# Reading side-chain changes in a minibinder against a Ceratobasidiaceae GST-domain protein

The surface this binder covers is a long, largely hydrophobic stretch of helices, bordered by loops that offer backbone hydrogen bonds. It belongs to a GST N-terminal domain-containing protein from Ceratobasidiaceae, and the sequence used may be just one domain of that protein.

Target sequence: MAATKENPIIFFDIASKAGPWSPNTWKTRLALIYKRLPYRVEYVSYPDIKPTFERFGVPPTSDKAPQYTLPMIADPSSDPDGKPTFIADSFKIALYLDDKYPSPKYPALFPPGTRALQRVFAERVSSLILPMAPTMLPLVGRPGFLDERGEEYYRRTREARFGKSLEQLAEEGRKSWGQVRES

Starting minibinder, 71 residues: MSLAEKNLRRLEKEAADPRYADKLYLDLLYEAYYASFVQIFRYHGVPDPDIIEQARSVLREIDDFIESYPS

Here is the predicted structure of the unmutated complex.
């Protein structure tokens, strides 16, 4: 059975004081919006993401840290007595939504024959955006942006991963961009 | 009305408009990064002009690349 306004797709997004900010969860929110699918948002603080995956038996999205990332969705069962289908990873979610909610009833994101090339393009877009990480990560980590538990978790885990403070990361990013402009 | 609410209203209006019915997944990637940058930058106030210029440069590069998609 298809999701309805009364029994919608649950879309898991990152809790923050800033509202919806994550580009990865925006990919899924936009997919839901453009396919005209009914959804409800469940906000999850960063430290609760892994426990949430574990509670629902959802495997990690990556073999490398961070292993448990949003977006994730819960799609109501097509069997009235069945469990919801849980899907994580923005690209896998988009493919799932096109498979389960096909055109013409629900606008397609992947017209026939386009999936392989769109995947290659999506991977390239990710590489083009990657240089923004030193600029964006510190902004996300500034006090007051995330919820208090999310802020502590984000700063601690990101600083551990990069071996430097978010402030150092921001300064290094500013210097690198300044050199590119001057050359 | 918050900036996120304004952006969501705009996107919902576009999704309902038949002129926008033929969105590829790739087109959503640009909108996702744009929405994210706008939300983060606006929340912190007017950010450093170099940060804004960097974001505009990267978004233009992404847009140019997506526009090269054969359709």
């Amino acid at each position: 059975m298809a999701a309805t306004k009364e029994n919608p797709i649950i879309f898991f997004d990152i809790a923050s004081k800033a509202g919806p900010w994550s580009p990865n969860t925006w990919k899924t929110r936009l997919a839901l919006i453009y396919k005209r699918l009914p959804y409800r948002v469940e906000y999850v603080s960063y430290p609760d993401i892994k426990p949430t995956f574990e509670r629902f038996g959802v495997p990690p999205t990556s073999d490398k840290a961070p292993q448990y990332t949003l977006p994730m969705i819960a799609d109501p069962s097509s069997d009235p007595d069945g469990k919801p289908t849980f899907i994580a990873d923005s690209f896998k979610i988009a493919l799932y939504l096109d498979d389960k909610y096909p055109s013409p009833k629900y606008p397609a994101l992947f017209p026939p024959g386009t999936r392989a090339l769109q995947r290659v393009f999506a991977e390239r877009v990710s590489s083009l955006i990657l240089p923004m990480a030193p600029t964006m990560l510190p902004l996300v980590g500034r006090p007051g942006f995330l919820d208090e538990r999310g802020e502590e978790y984000y700063r601690r885990t990101r600083e551990a991963r990069f071996g430097k403070s978010l402030e150092q990361l921001a300064e290094e990013g500013r210097k690198s961009w300044g050199q590119v402009r001057e050359s | 009305m918050s900036l996120a609410e304004k952006n969501l209203r705009r996107l919902e209006k576009e999704a309902a408009d038949p002129r926008y019915a033929d969105k590829l997944y790739l087109d959503l990637l640009y909108e996702a990064y744009y929405a994210s940058f706008v939300q983060i930058f606006r929340y912190h106030g007017v950010p450093d002009p170099d940060i804004i210029e960097q974001a505009r440069s990267v978004l233009r590069e992404i847009d140019d690349f997506i526009e090269s998609y054969p359709s």

The binder has three helices. Helix 1 lies by target L30, I33 and Y34. Helix 2 runs through the middle of the site, from target F91 and Q118, past W26 and K27, to M136, L139 and F145. Helix 3 and the tail follow target L117, F121, V125, L128 and M132.

All structures and outcomes here are computed, and none has been confirmed by experiment. Each trial is made on, and compared with, the best design so far, called the incumbent.

## Trial 1: F65L

F65L is predicted to be neutral, so the starting design remains the incumbent. On helix 3, leucine reaches target F121, R124, V125 and L128 just as phenylalanine does, although binder I62 loses target I129 and binder I66 loses target V125. This patch seems to accept a sizeable hydrophobic side chain with or without a ring.

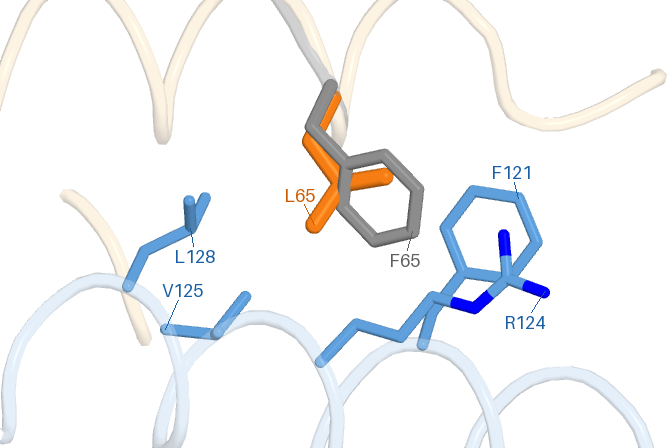
F65L beside target F121, R124, V125 and L128, with the old side chain in gray, the new one in orange and target residues in blue. These views use one predicted model apiece and draw its polar contacts as dashes; the text follows the consensus of the predictions, so the two can differ.

## Trial 2: A35S

A35S is favored by the calculation and becomes the incumbent. Both side chains rest against target W26 from helix 2, and the new hydroxyl shows no hydrogen bond to the target. Elsewhere, binder L3, N7 and E12 gain target W26, L30 and Y34 respectively, while binder Y25 and L28 lose target L109. A different seating of helix 1 may be responsible, since the local contact does not explain the gain.

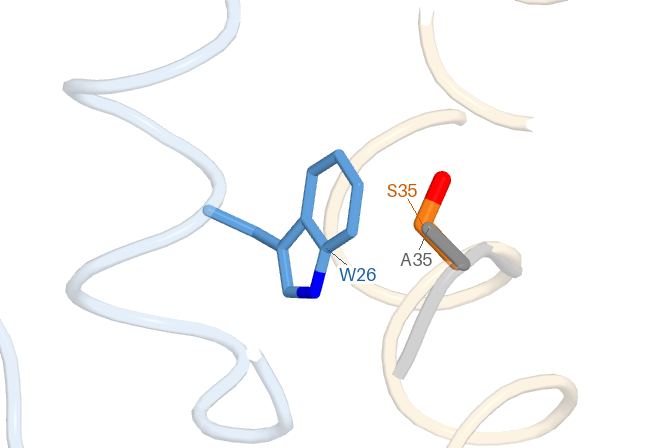
A35S next to target W26.

## Trial 3: N7A+L24I+L28I

With N7A+L24I+L28I, the design is more likely to bind, by the model, and all three changes are carried forward. Binder position 7 sheds its polar amide but stays on target L30, a reasonable partner for alanine. Position 24 stays on target Y34, and position 28 joins it there, leaving target K27, L30 and A31. Binder A4 also reaches target W26, and binder Y25 recovers its backbone hydrogen bond to target L109. No single change can take the credit.

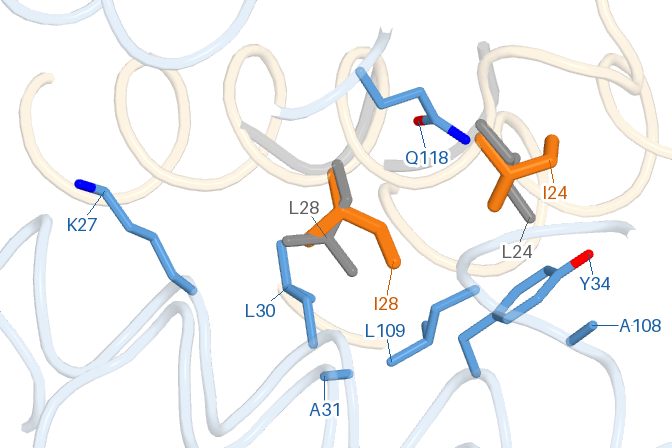
L28I and L24I among target K27, L30, A31, Y34, A108, L109 and Q118.

## Trial 4: I51S+I62Y+Y69H

I51S+I62Y+Y69H is predicted to be strongly deleterious and is dropped. Serine at 51 only grazes target T135, where isoleucine packs. Tyrosine at 62 keeps target V125 but loses L128 and I129, and histidine at 69 keeps target F121 but loses L117 and Q118. Binder E61, I66 and P70 lose contacts too. Helix 3 and the tail apparently fit their hydrophobic strip less well, though the blame cannot be divided among the changes.

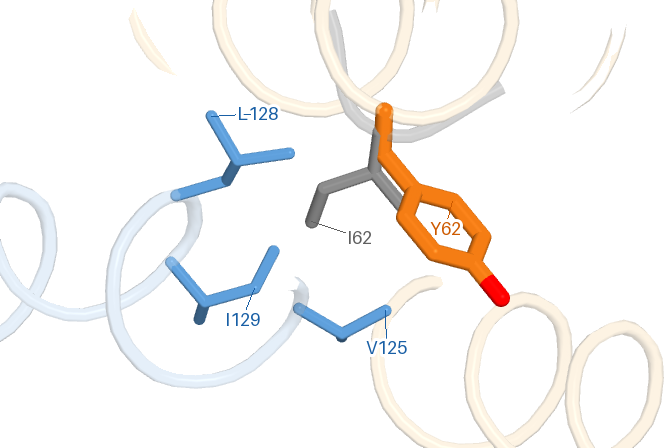
I62Y with target V125, L128 and I129.

## Trial 5: L8F+E12D+Y43A

L8F+E12D+Y43A is predicted to be harmless but brings no gain, so the incumbent stands. Phenylalanine at 8 adds target R36 to its contacts with target I33 and Y34, and aspartate at 12 preserves the salt bridge to that arginine. Alanine at 43 retains target F145 but gives up target K17, A18 and G144, including a hydrogen bond to the G144 backbone. Either those loop contacts matter little, or the other changes offset their loss.

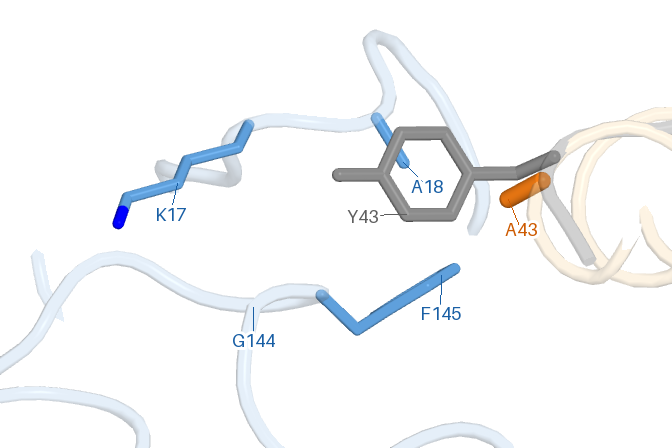
Y43A beside target K17, A18, G144 and F145.

## Trial 6: H44F

The calculation neither favors nor disfavors H44F, and it is not kept. Phenylalanine sits against target L139, R142 and F145 as histidine does, but cannot donate the hydrogen bond to the L139 backbone. Filling this space may matter more than making that bond.

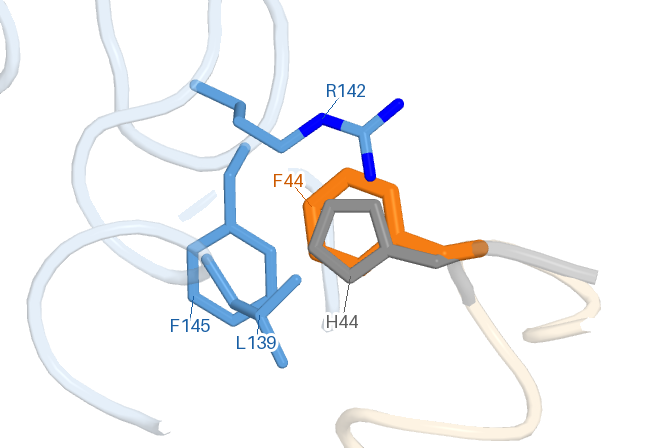
H44F with target L139, R142 and F145.

## Trial 7: A21S+D22S+S35A

A21S+D22S+S35A is predicted to be neutral, leaving the incumbent in place. Binder position 21 hardly reaches target P111 either way. Serine at 22 loses target T114 but keeps the hydrogen bond to target Q118, which uses the binder's backbone. Alanine at 35 still meets target W26. Undoing A35S has no evident cost in this combination, so the serine's earlier benefit may depend on the surrounding sequence.

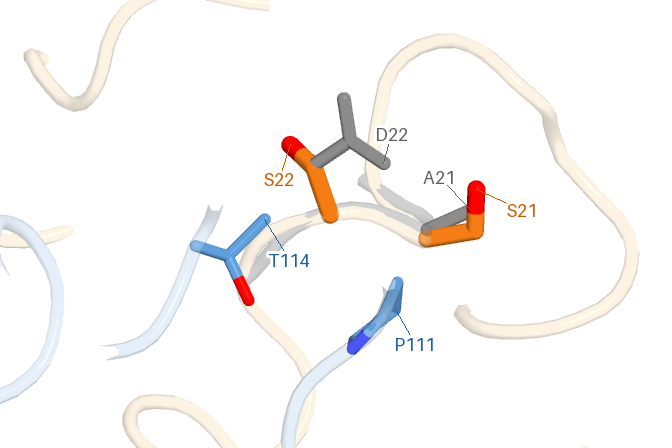
D22S and A21S near target P111 and T114.

## Trial 8: I51Q+F65L+Y69F

By the model, I51Q+F65L+Y69F is about as likely to bind as the incumbent, which stays. Each position keeps its target partners: T135 for 51, the patch around V125 for 65, and L117, Q118 and F121 for 69. Binder E61, I62 and I66 lose some packing, while binder Q54 gains a hydrogen bond to the backbone of target P131. The ring at 69 appears able to do its job without the hydroxyl.

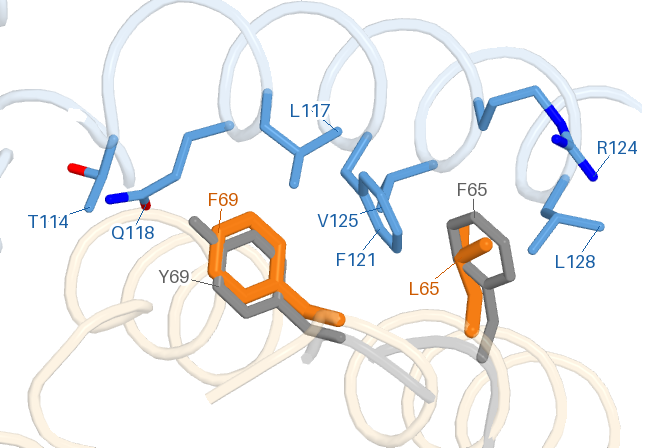
F65L and Y69F along target T114, L117, Q118, F121, R124, V125 and L128.

## Trial 9: D22G+H44L+F65L

D22G+H44L+F65L is predicted to be harmless, without displacing the incumbent. Glycine at 22 loses target T114 yet still bonds to target Q118, as a backbone interaction allows. Leucine at 44 gives up the hydrogen bond but covers target L139, R142 and F145, and leucine at 65 again holds its patch. Neither 44 nor 65 seems to need an aromatic residue.

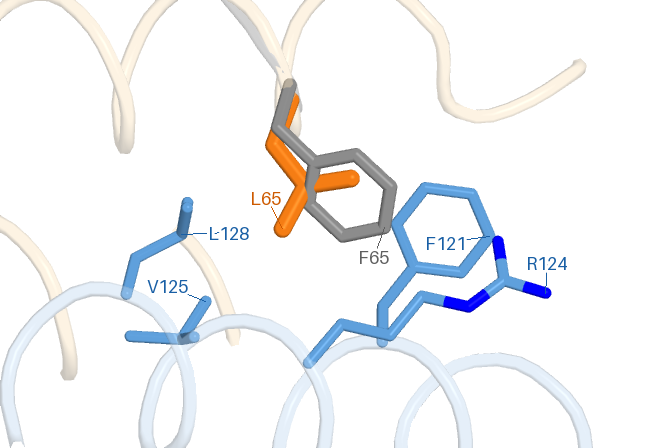
F65L against target F121, R124, V125 and L128.

## Trial 10: V58I

V58I is predicted to be neutral and is not adopted. With an extra methyl group, this helix 3 residue reaches target P131 as well as I129 and M132. There is evidently room for it, but more contact does not automatically improve the prediction.

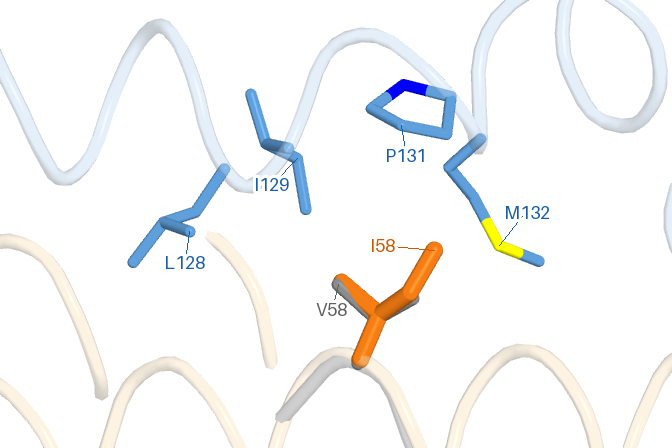
V58I with target L128, I129, P131 and M132.

## Trial 11: A7Y+A15L+Y69N

A7Y+A15L+Y69N makes the design much less likely to bind, by the model, and is discarded. Both larger residues on helix 1 make less contact: tyrosine at 7 leaves target L30 without finding a stable partner, and leucine at 15 merely brushes target Y34. Asparagine at 69 keeps only target F121. Binder Y25 also loses its backbone hydrogen bonds to target L109 and Q118, suggesting a wider disturbance. As in trial 4, position 69 lets go of target L117 and Q118, but neither trial isolates that loss.

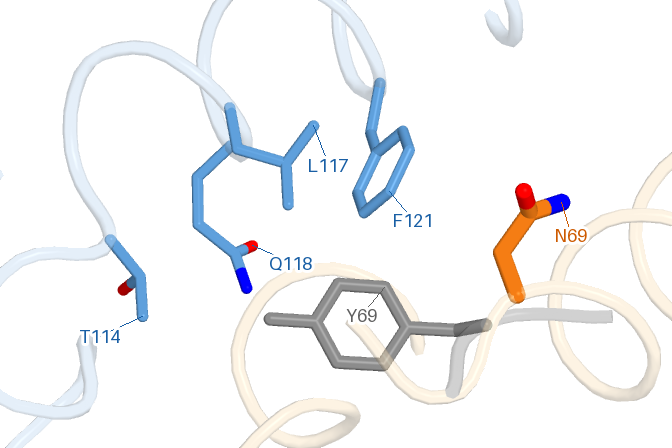
Y69N beside target T114, L117, Q118 and F121.

## Trial 12: A32I+I40V+P70E

The calculation disfavors A32I+I40V+P70E, so the incumbent holds. Isoleucine at 32 adds target P23 and L30 to W26 and K27, but neighboring binder Y33 loses both its packing and its hydrogen bond with target K27. Valine at 40 falls short of target W21, while glutamate at 70 loses target F121 and only skims L117. Crowding near the target lysine is one plausible cause, and thinner packing is another.

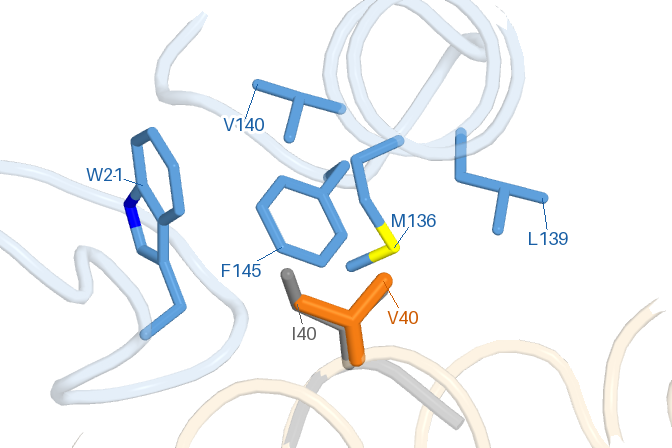
I40V among target W21, M136, L139, V140 and F145.

## Trial 13: A21M

A21M is predicted to be neutral and is left behind. Methionine, like alanine, makes only glancing contact with target P111. This binder loop position probably lies too far toward the edge for its side chain to matter much.

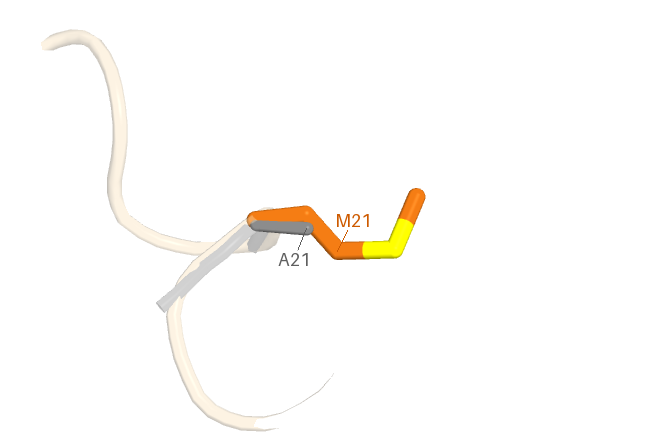
A21M, with no target residue close enough to be drawn.

## Trial 14: I28L+I40V+V58G

I28L+I40V+V58G is neither favored nor disfavored by the calculation, and the incumbent is unchanged. Leucine at 28 returns from target Y34 to K27, L30 and A31. Valine at 40 again loses target W21, and glycine at 58 loses target M132 and scarcely reaches I129. Binder Y25 also loses its backbone bond to target L109, so that bond looks dispensable here. Since I40V is tolerated in this company, suspicion for trial 12 shifts toward A32I or P70E.

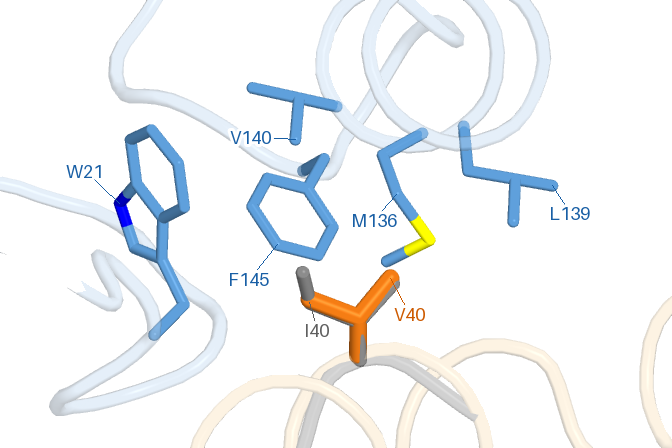
I40V with target W21, M136, L139, V140 and F145.

## Trial 15: F37L

F37L is predicted to be harmless, though not helpful, and is not retained. Leucine keeps target M136 but no longer spans to target I129 and M132. Meanwhile binder L29 gains target V125, and binder Q54 bonds to the backbone of target P131. These gains may compensate, or the coverage of the same patch by helix 3 may suffice.

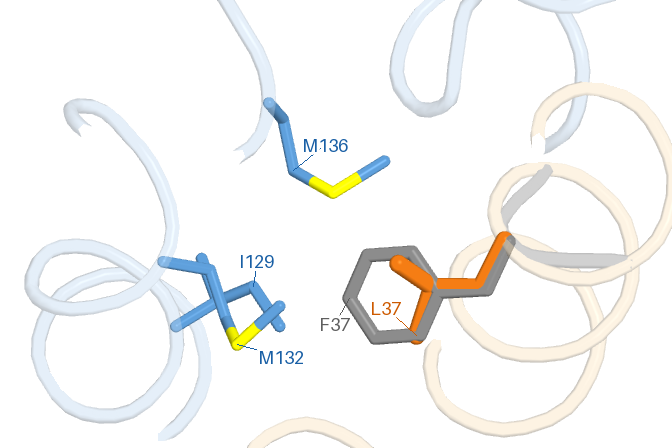
F37L next to target I129, M132 and M136.

## Trial 16: A32L

A32L is predicted to be harmful, and the incumbent keeps its alanine. Leucine adds target P23 to W26 and K27, but binder Y33 again loses its packing and hydrogen bond with target K27, and binder I28 shifts from target Y34 to L30. Here the change at 32 stands alone. Together with trial 12, it suggests that bulk at this position disrupts a neighboring interaction worth more than the added contact.

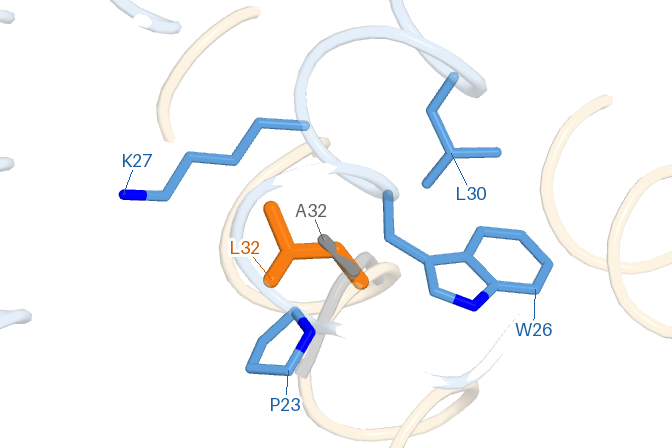
A32L among target P23, W26, K27 and L30.

## The final design

The best design is the incumbent from trial 3, carrying N7A+L24I+L28I+A35S. By the model, it is far more likely to bind than the starting design, and its interface is predicted with confidence.

Final sequence: MSLAEKALRRLEKEAADPRYADKIYLDILYEAYYSSFVQIFRYHGVPDPDIIEQARSVLREIDDFIESYPS

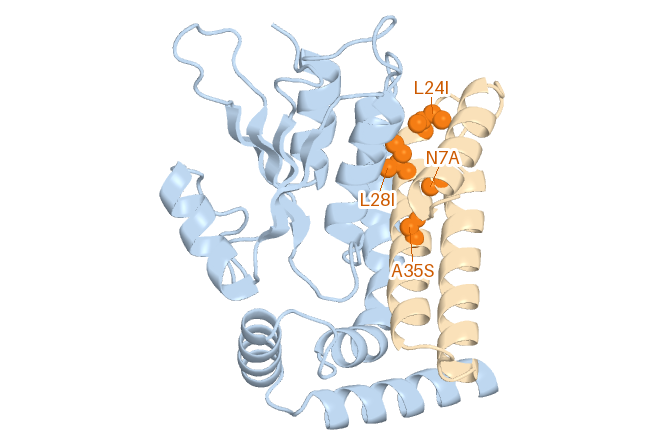
The whole final complex, with the target in pale blue, the binder in pale orange and side chains that differ from the start as orange spheres.

## What this target wants from a binder

The predictions favor a mostly hydrophobic central helix with a few polar anchors. Binder Y25, L26 and L29 cover the region around target F91, F121 and A122, while binder F37, I40 and F41 gather around target M136. Binder Y33 hydrogen-bonds to target K27, and binder S36 and Q39 bond to the backbone of target W21 and A18. Of these positions, only 37 and 40 are varied, so the case for the others rests mainly on modelled contacts.

The clearest preference is for a small residue at binder 32, where alanine seems to leave binder Y33 access to target K27. The favored design also has small residues at 7, 15 and 35 and isoleucines at 24 and 28, although alanine at 35 and leucine at 28 are tolerated in combinations.

Along the target strip from L117 to I129, the predictions favor continuous hydrophobic cover: isoleucine at binder 62, phenylalanine or leucine at 65, and tyrosine or phenylalanine at 69. Both large predicted losses combine a smaller polar residue at 69 with added bulk elsewhere, at 62 or at 7 and 15, so those combinations are best avoided even though the individual culprits are unknown. Binder positions 8, 12, 21, 22, 37, 43, 44 and 58 accept the substitutions tried, with no predicted gain.